Student: The target is ribonuclease VapC9, from Archaea: MKKILLDANFLLLPFESKLDLFGEIERIVGEPHSFFTTKSVKLELERFADLKNKKAVAAGCALSYLLPKIALIEDAGYADDSLFALAKKEKFIVCTNDAGLRSRLRAEKIPTIIMRNHKLALL

The starting binder is a nanobody, numbered sequentially along its chain: QVQLQESGGGLVQAGGSLRLSCTVSGRSLSDSTVGWFRQAAGKGREFVAAMVTPYDYTYHTDSVKGRFTISKDSAKNTMYLQMNSLKPEDTAVYYCAHGDEFDFGTDPEEYLNWGQGTQVTVSS

Co-folded model of the target and the binder:
């Protein structure tokens, strides 16, 4: 069972574009899997939802519609640090486009799903 | 060809209630964002409330939060705005606006299609 760990910006993708996020991840992973995110990512989405822009509406959709369908891991601190720490401790595939987090994950050889040219890719 | 028909406007005393309806033709609500805007005399169109219908997600401007409720009837392809505890400052022409499921926000420019408007007048 593969464990897929989603950052905040990946959770926004279904509401910002015509990307079938879960379907595309299923295609790329190709084996049984479960989706996860963290309390710190949820808090980051809540901060986005307080803005006065389209991102705020997308974050609201993600919090109300998408988050109830994925497993929430309790954590503390900043989202990127917690995601990295979890991925080091357990076997996660991390979904992120954040350059800093990607660099840290690559250095530890942790598998990463990115969005490039409107397509998801497993690194 | 998306067309919007508003109804339910009228004259009401402060503290009263009205329910506005917006019937959408030419497109299913299930693929839509539908919102309500209002325009008071001499002002621009102001965002009131909207729903991103595929996800049943609603959002409101602060001045109407707790007083106005947006809802839908998918079988009738109709969106509703229930307006309670009405105040004289709610007096305006209310417009229904429509876009696809990504045309959301509070800016009128985000919405593609508009109704003709229905007058709501709240007297003291």

What is the site like?

Tutor: Nothing here is measured in a lab; the structures and outcomes are all computed. The site includes the target's helical Pro14 to Glu16, loop residues Ser17, Lys18 and Lys52, and a helical face from Lys54 to Tyr65.

In the binder's CDR2, Val52 meets target Cys61, Tyr55 meets Phe15, Cys61 and Tyr65, Tyr57 covers Val57, Gly60 and Cys61, and Tyr59 touches Val57. In CDR3, Phe102 lies along target Phe15 to Lys18, Phe104 rests on Lys54, Val57 and Ala58, and Glu110 forms a salt bridge with Lys54.

Student: How would you characterise the binder mutant with p.Tyr55Asn, p.Tyr57Arg and p.Phe104Ile?

Tutor: Predicted binding is greatly impaired. Three aromatic rings leave a largely nonpolar surface together, which may explain why no reliable pose emerges.

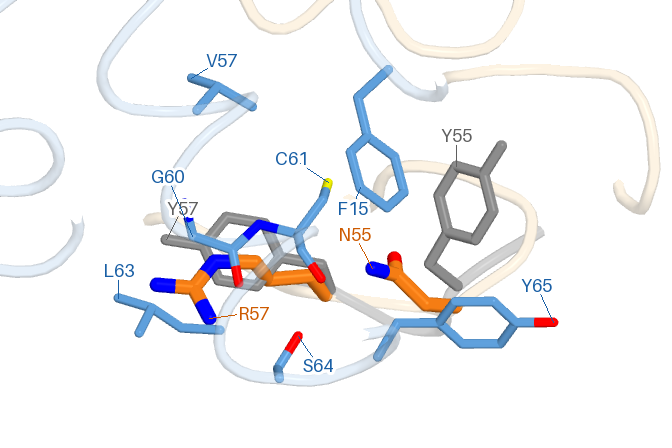
Binder p.Tyr57Arg and p.Tyr55Asn, overlaid on the earlier pose near target Phe15, Val57, Cys61 and Tyr65, with old side chains gray, new ones orange and target residues blue. Each close-up shows one of several predicted models, with close polar atoms joined by dashes; the description keeps to bonds found in a majority of the models.

Student: Does p.Pro54Ala with p.Tyr57Asn and p.Phe104Gly outperform the starting design?

Tutor: No, it is predicted to underperform badly, with no trustworthy placement. Binder Pro54 only grazes target Tyr65, so losing the two rings around target Val57 seems the likelier cause.

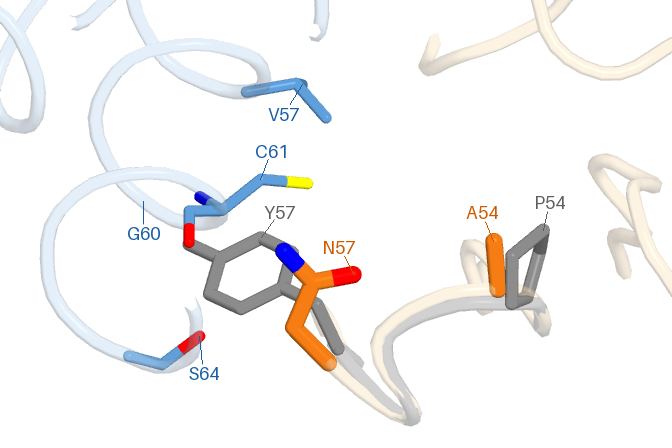
Binder p.Tyr57Asn and p.Pro54Ala, overlaid on the earlier pose near target Val57, Gly60 and Cys61.

Student: With p.Tyr55Trp, p.Glu101Val and p.Phe104Tyr, does the nanobody hold the target better or worse?

Tutor: Better, according to the prediction, so this is the best design so far. Binder Tyr104 gives up target Ala58 but keeps Lys54 and Val57 and gains a hydrogen bond to the Phe15 backbone, plausibly anchoring the ring. Trp55 keeps target Phe15 and Tyr65 while losing Cys61. Binder position 101 has no steady contact either way. No single edit can take the credit.

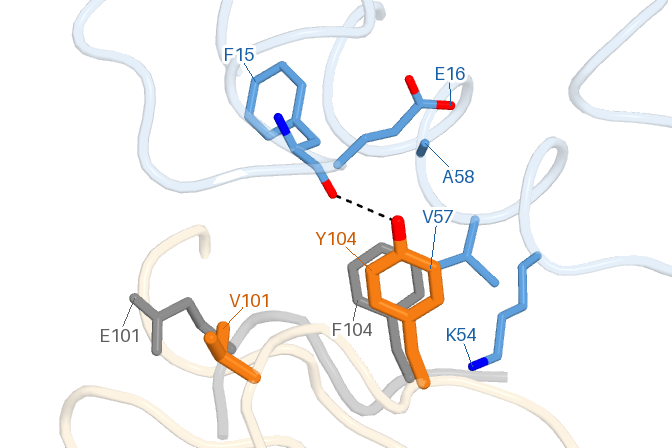
Binder p.Phe104Tyr and p.Glu101Val with target Phe15, Lys54 and Val57.

Student: Does the mutant with p.Trp55Phe, p.Tyr59Ile and p.Tyr104Phe retain, exceed or fall short of that binding?

Tutor: It falls far short in the prediction, and its pose is uncertain. It shrinks the ring against target Phe15 and Tyr65, removes one beside Val57, and deletes the hydroxyl at binder 104. Any of these could matter.

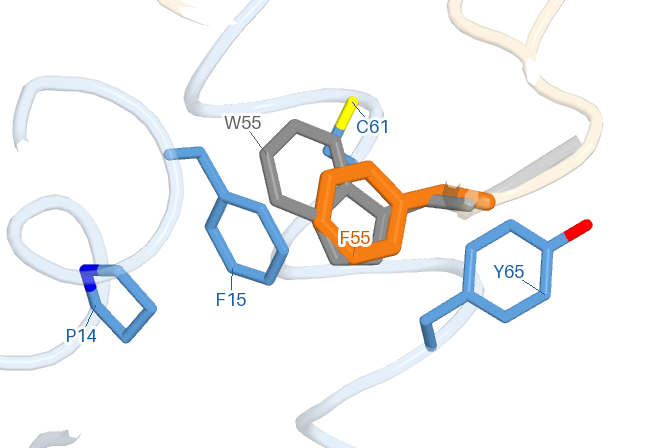
Binder p.Trp55Phe with target Pro14, Phe15, Cys61 and Tyr65.

Student: What is the outcome of p.Tyr57Trp with p.Tyr59Asp?

Tutor: Severely impaired binding is predicted, without a dependable pose. Both tyrosines touch target Val57. Tryptophan may be too bulky against the helix at Gly60, and aspartate puts a charge beside a nonpolar side chain.

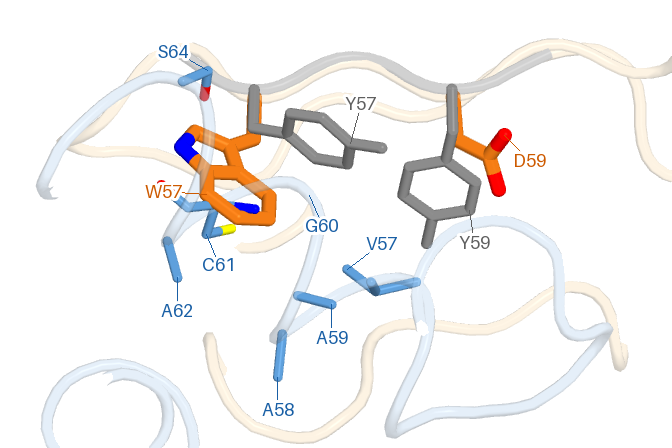
Binder p.Tyr57Trp and p.Tyr59Asp, overlaid on the earlier pose near target Val57, Gly60 and Cys61.

Student: Does p.Val52Ile with p.Trp55Tyr and p.Tyr104Phe beat the best design so far?

Tutor: No, it is predicted to underperform. Binder Ile52 still meets target Cys61, Tyr55 regains Cys61, and Tyr57 adds Ser64. Phe104 nestles against target Phe15, Lys54, Val57 and Ala58, but the hydrogen bond to Phe15 is gone. The extra packing apparently cannot make up for that bond or the larger ring at 55.

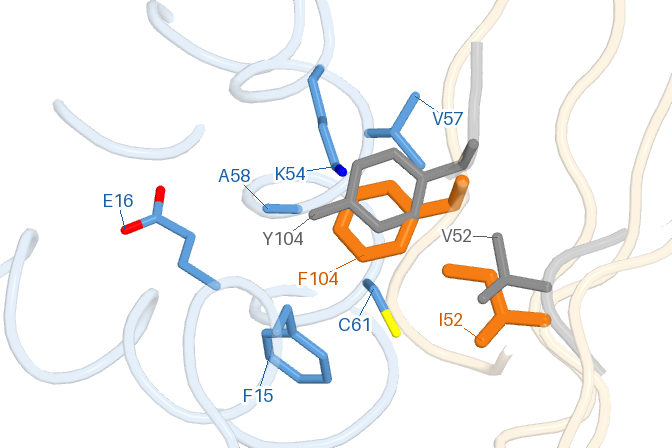
Binder p.Tyr104Phe and p.Val52Ile with target Phe15, Lys54, Val57 and Cys61.

Student: Is binding better or worse with p.Phe102Leu, p.Pro108Asn and p.Glu110Asp?

Tutor: Better, by prediction, and this becomes the best design so far. Binder Leu102 releases target Phe15 but holds Glu16, Ser17 and Lys18. The shorter Asp110 keeps the salt bridge to target Lys54, and position 108 has no steady contact before or after. Binder Val101 now reaches target Lys18, and the Tyr104 backbone hydrogen-bonds to Lys54. CDR3 may simply sit more comfortably.

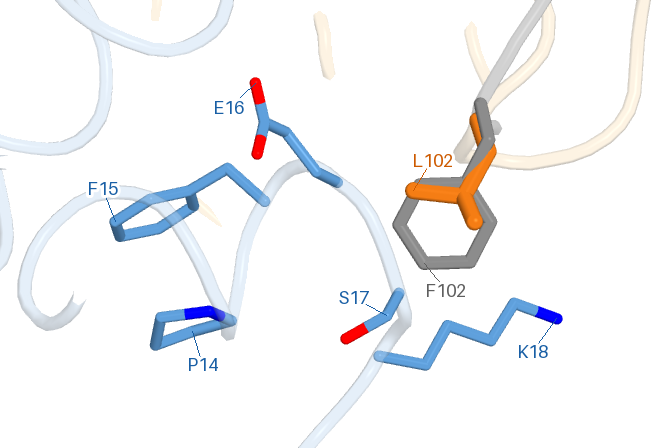
Binder p.Phe102Leu with target Pro14 to Lys18.

Student: Does the mutant with p.Val52Trp, p.Trp55Phe and p.Leu102Gly retain, exceed or fall short of it?

Tutor: Its predicted binding falls well short, with no convincing pose. Tryptophan may crowd target Cys61 where valine fits, phenylalanine offers Phe15 and Tyr65 less surface, and glycine has no side chain to lay along Glu16 to Lys18.

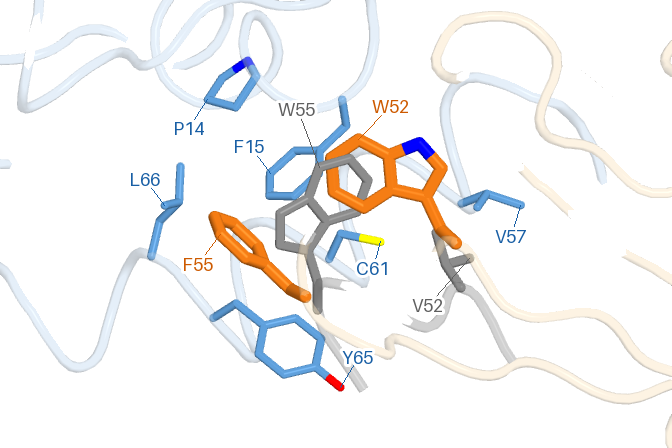
Binder p.Trp55Phe and p.Val52Trp with target Phe15, Cys61 and Tyr65.

Student: How would you describe p.Leu102Phe with p.Tyr104Ile?

Tutor: Predicted binding is greatly impaired. Binder Phe102 recovers target Phe15, and Asp103 gains a salt bridge to Lys54. But Ile104 touches only target Val57, losing both hydrogen bonds and the packing on Lys54, while binder Val101 leaves Lys18. Since Phe102 is also present in an earlier improvement, I suspect the isoleucine more.

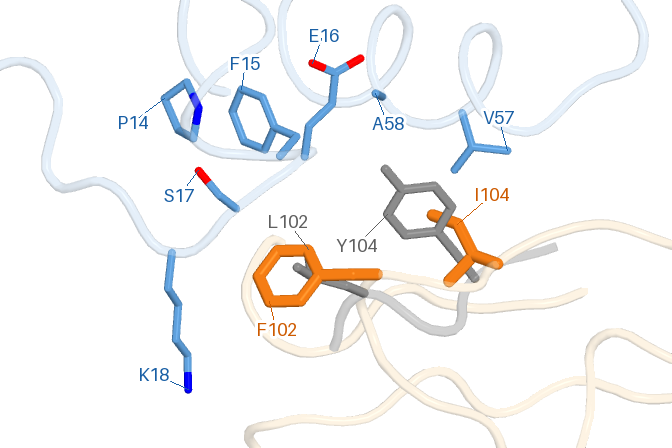
Binder p.Leu102Phe and p.Tyr104Ile with target Phe15 to Lys18 and Val57.

Student: Does p.Tyr57Leu with p.Tyr59Phe outperform the best design so far?

Tutor: No, it is predicted to do far worse and cannot be placed reliably. Both replacements are hydrophobic, so that property alone seems insufficient at target Val57, Gly60 and Cys61. A flat ring at binder 57, or either hydroxyl, may matter.

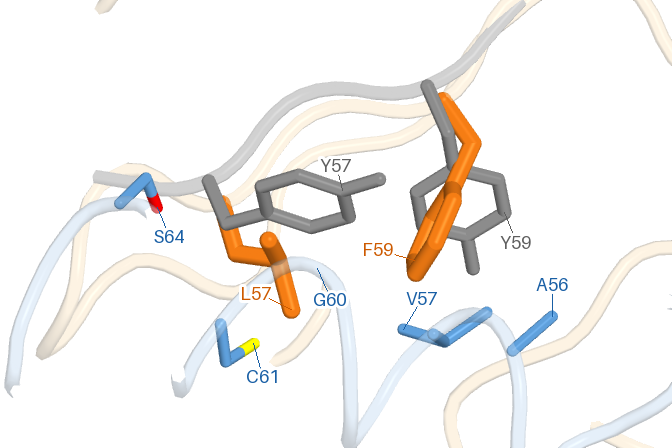
Binder p.Tyr57Leu and p.Tyr59Phe, overlaid on the earlier pose near target Val57, Gly60 and Cys61.

Student: Does the mutant with p.Pro54Leu, p.Tyr59His and p.Leu102Trp fare better or worse than the best design so far?

Tutor: Much worse, in the prediction, with the pose unresolved. Losing proline could loosen CDR2, histidine offers target Val57 a smaller, more polar ring, and tryptophan may overfill the space beside Glu16 to Lys18.

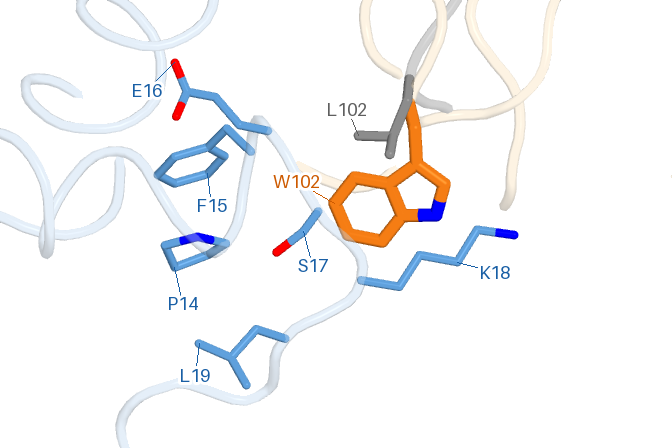
Binder p.Leu102Trp with target Pro14 to Leu19.

Student: Does p.Pro54Ser with p.Tyr104Phe retain, exceed or fall short of the best design so far?

Tutor: It is predicted to fall short. Binder Ser54 loses proline's faint touch on target Tyr65. Phe104 keeps its backbone bond to target Lys54 and adds packing on Phe15 and Ala58, while binder Trp55 gains Cys61 and Leu102 gains Phe15. Yet the hydrogen bond to Phe15 disappears again. That suggests the hydroxyl matters, though serine may share the blame.

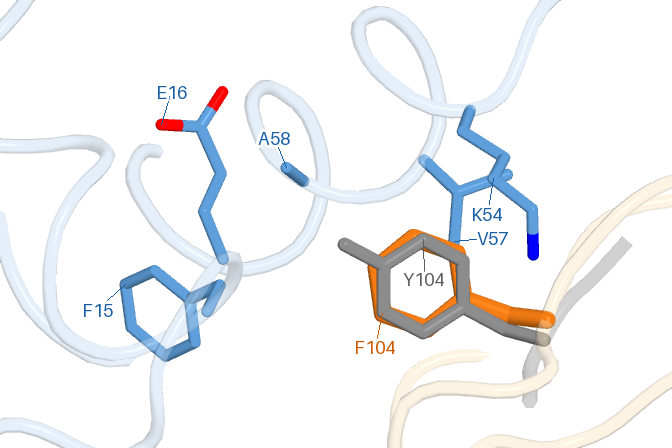
Binder p.Tyr104Phe with target Phe15, Lys54, Val57 and Ala58.

Student: What outcome do p.Ser28Thr and p.Thr53Val give?

Tutor: Improved predicted binding, so both carry forward into the best design so far. Neither binder position, 28 in CDR1 or 53 in CDR2, contacts the target steadily before or after, so their contacts don't explain the gain.

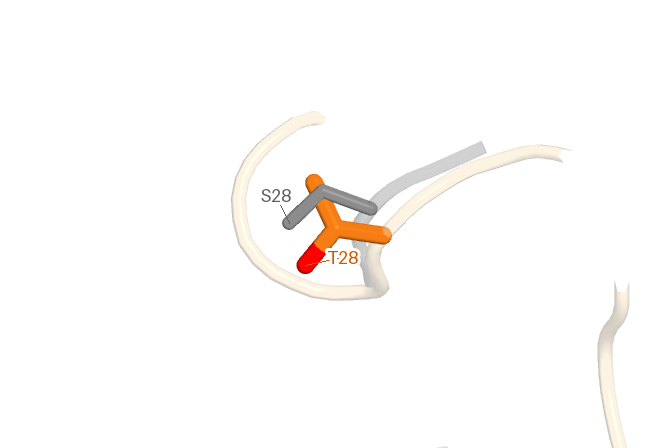
Binder p.Ser28Thr, with no target residue close enough to be drawn.

Student: Does the mutant with p.Trp55Tyr, p.Tyr57Trp and p.Tyr104Leu outperform that one?

Tutor: No, predicted binding is far weaker, with no credible pose. Binder Trp55 by now spans target Pro14, Phe15, Cys61 and Tyr65, and tyrosine may cover less. Trp57 again adds bulk by target Gly60, and Leu104 has no hydroxyl for the Phe15 backbone.

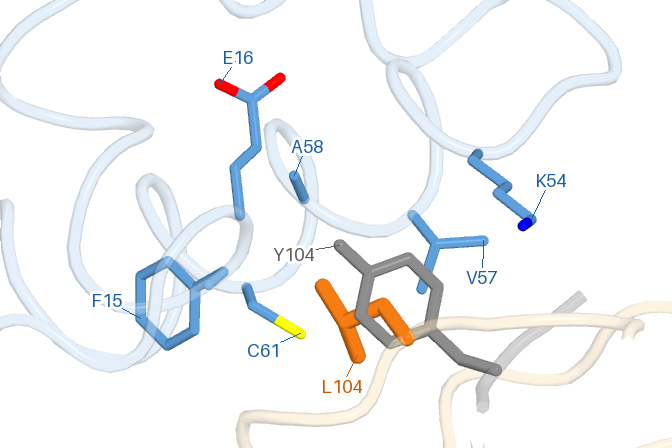
Binder p.Tyr104Leu with target Phe15, Lys54, Val57 and Ala58.

Student: Is binding better or worse with p.Trp55Asp, p.Tyr57Gly and p.Tyr104Trp?

Tutor: It is predicted to be far worse, and again no pose is dependable. Aspartate brings charge to the nonpolar patch around target Phe15, glycine uncovers Val57 to Cys61, and tryptophan probably cannot reproduce tyrosine's hydrogen bond geometry.

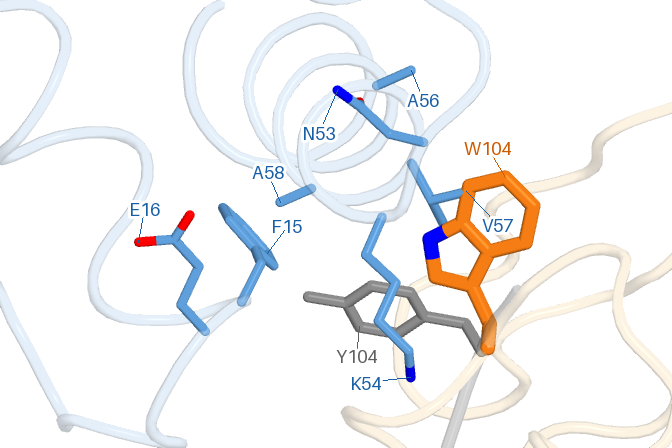
Binder p.Tyr104Trp, overlaid on the earlier pose near target Phe15, Lys54 and Val57.

Student: Which design is best overall?

Tutor: The one carrying p.Ser28Thr, p.Thr53Val, p.Tyr55Trp, p.Glu101Val, p.Phe102Leu, p.Phe104Tyr, p.Pro108Asn and p.Glu110Asp. It is predicted to bind far better than the start, with a confidently modelled interface. Its sequence is: QVQLQESGGGLVQAGGSLRLSCTVSGRTLSDSTVGWFRQAAGKGREFVAAMVVPWDYTYHTDSVKGRFTISKDSAKNTMYLQMNSLKPEDTAVYYCAHGDVLDYGTDNEDYLNWGQGTQVTVSS

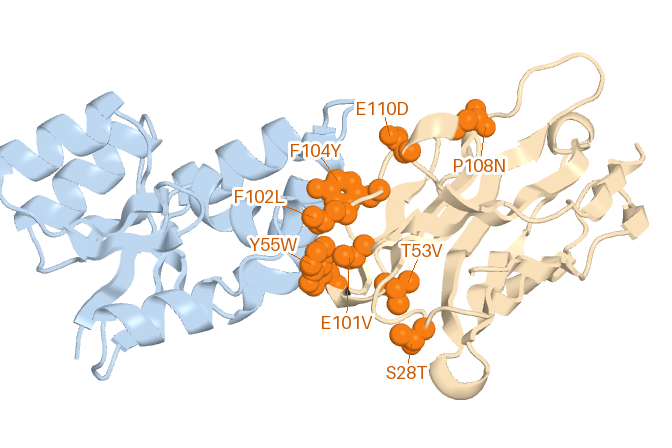
The final complex, target pale blue and binder pale orange, with side chains that differ from the start as orange spheres.

Student: So what does this target want from a binder?

Tutor: The predictions favor an aromatic cover over its helices: binder Trp55 on target Pro14, Phe15, Cys61 and Tyr65, Tyr57 and Tyr59 around target Val57, and a compact Val52 at Cys61. At binder 104 they favor tyrosine, which both packs and hydrogen-bonds to the target's Phe15 backbone. Medium-sized nonpolar residues, binder Val101 and Leu102, suit the target's Glu16 to Lys18 stretch. Acids pair with the lysines: binder Asp110 with target Lys54, and framework Asp62 with target Lys52.

The predictions disfavor replacing binder Tyr57 or Tyr59, since every such mutant loses a reliable pose, and likewise disfavor giving up Tyr104, shrinking Trp55, or putting glycine or tryptophan at 102. Because every mutant combines edits, these preferences remain inferences.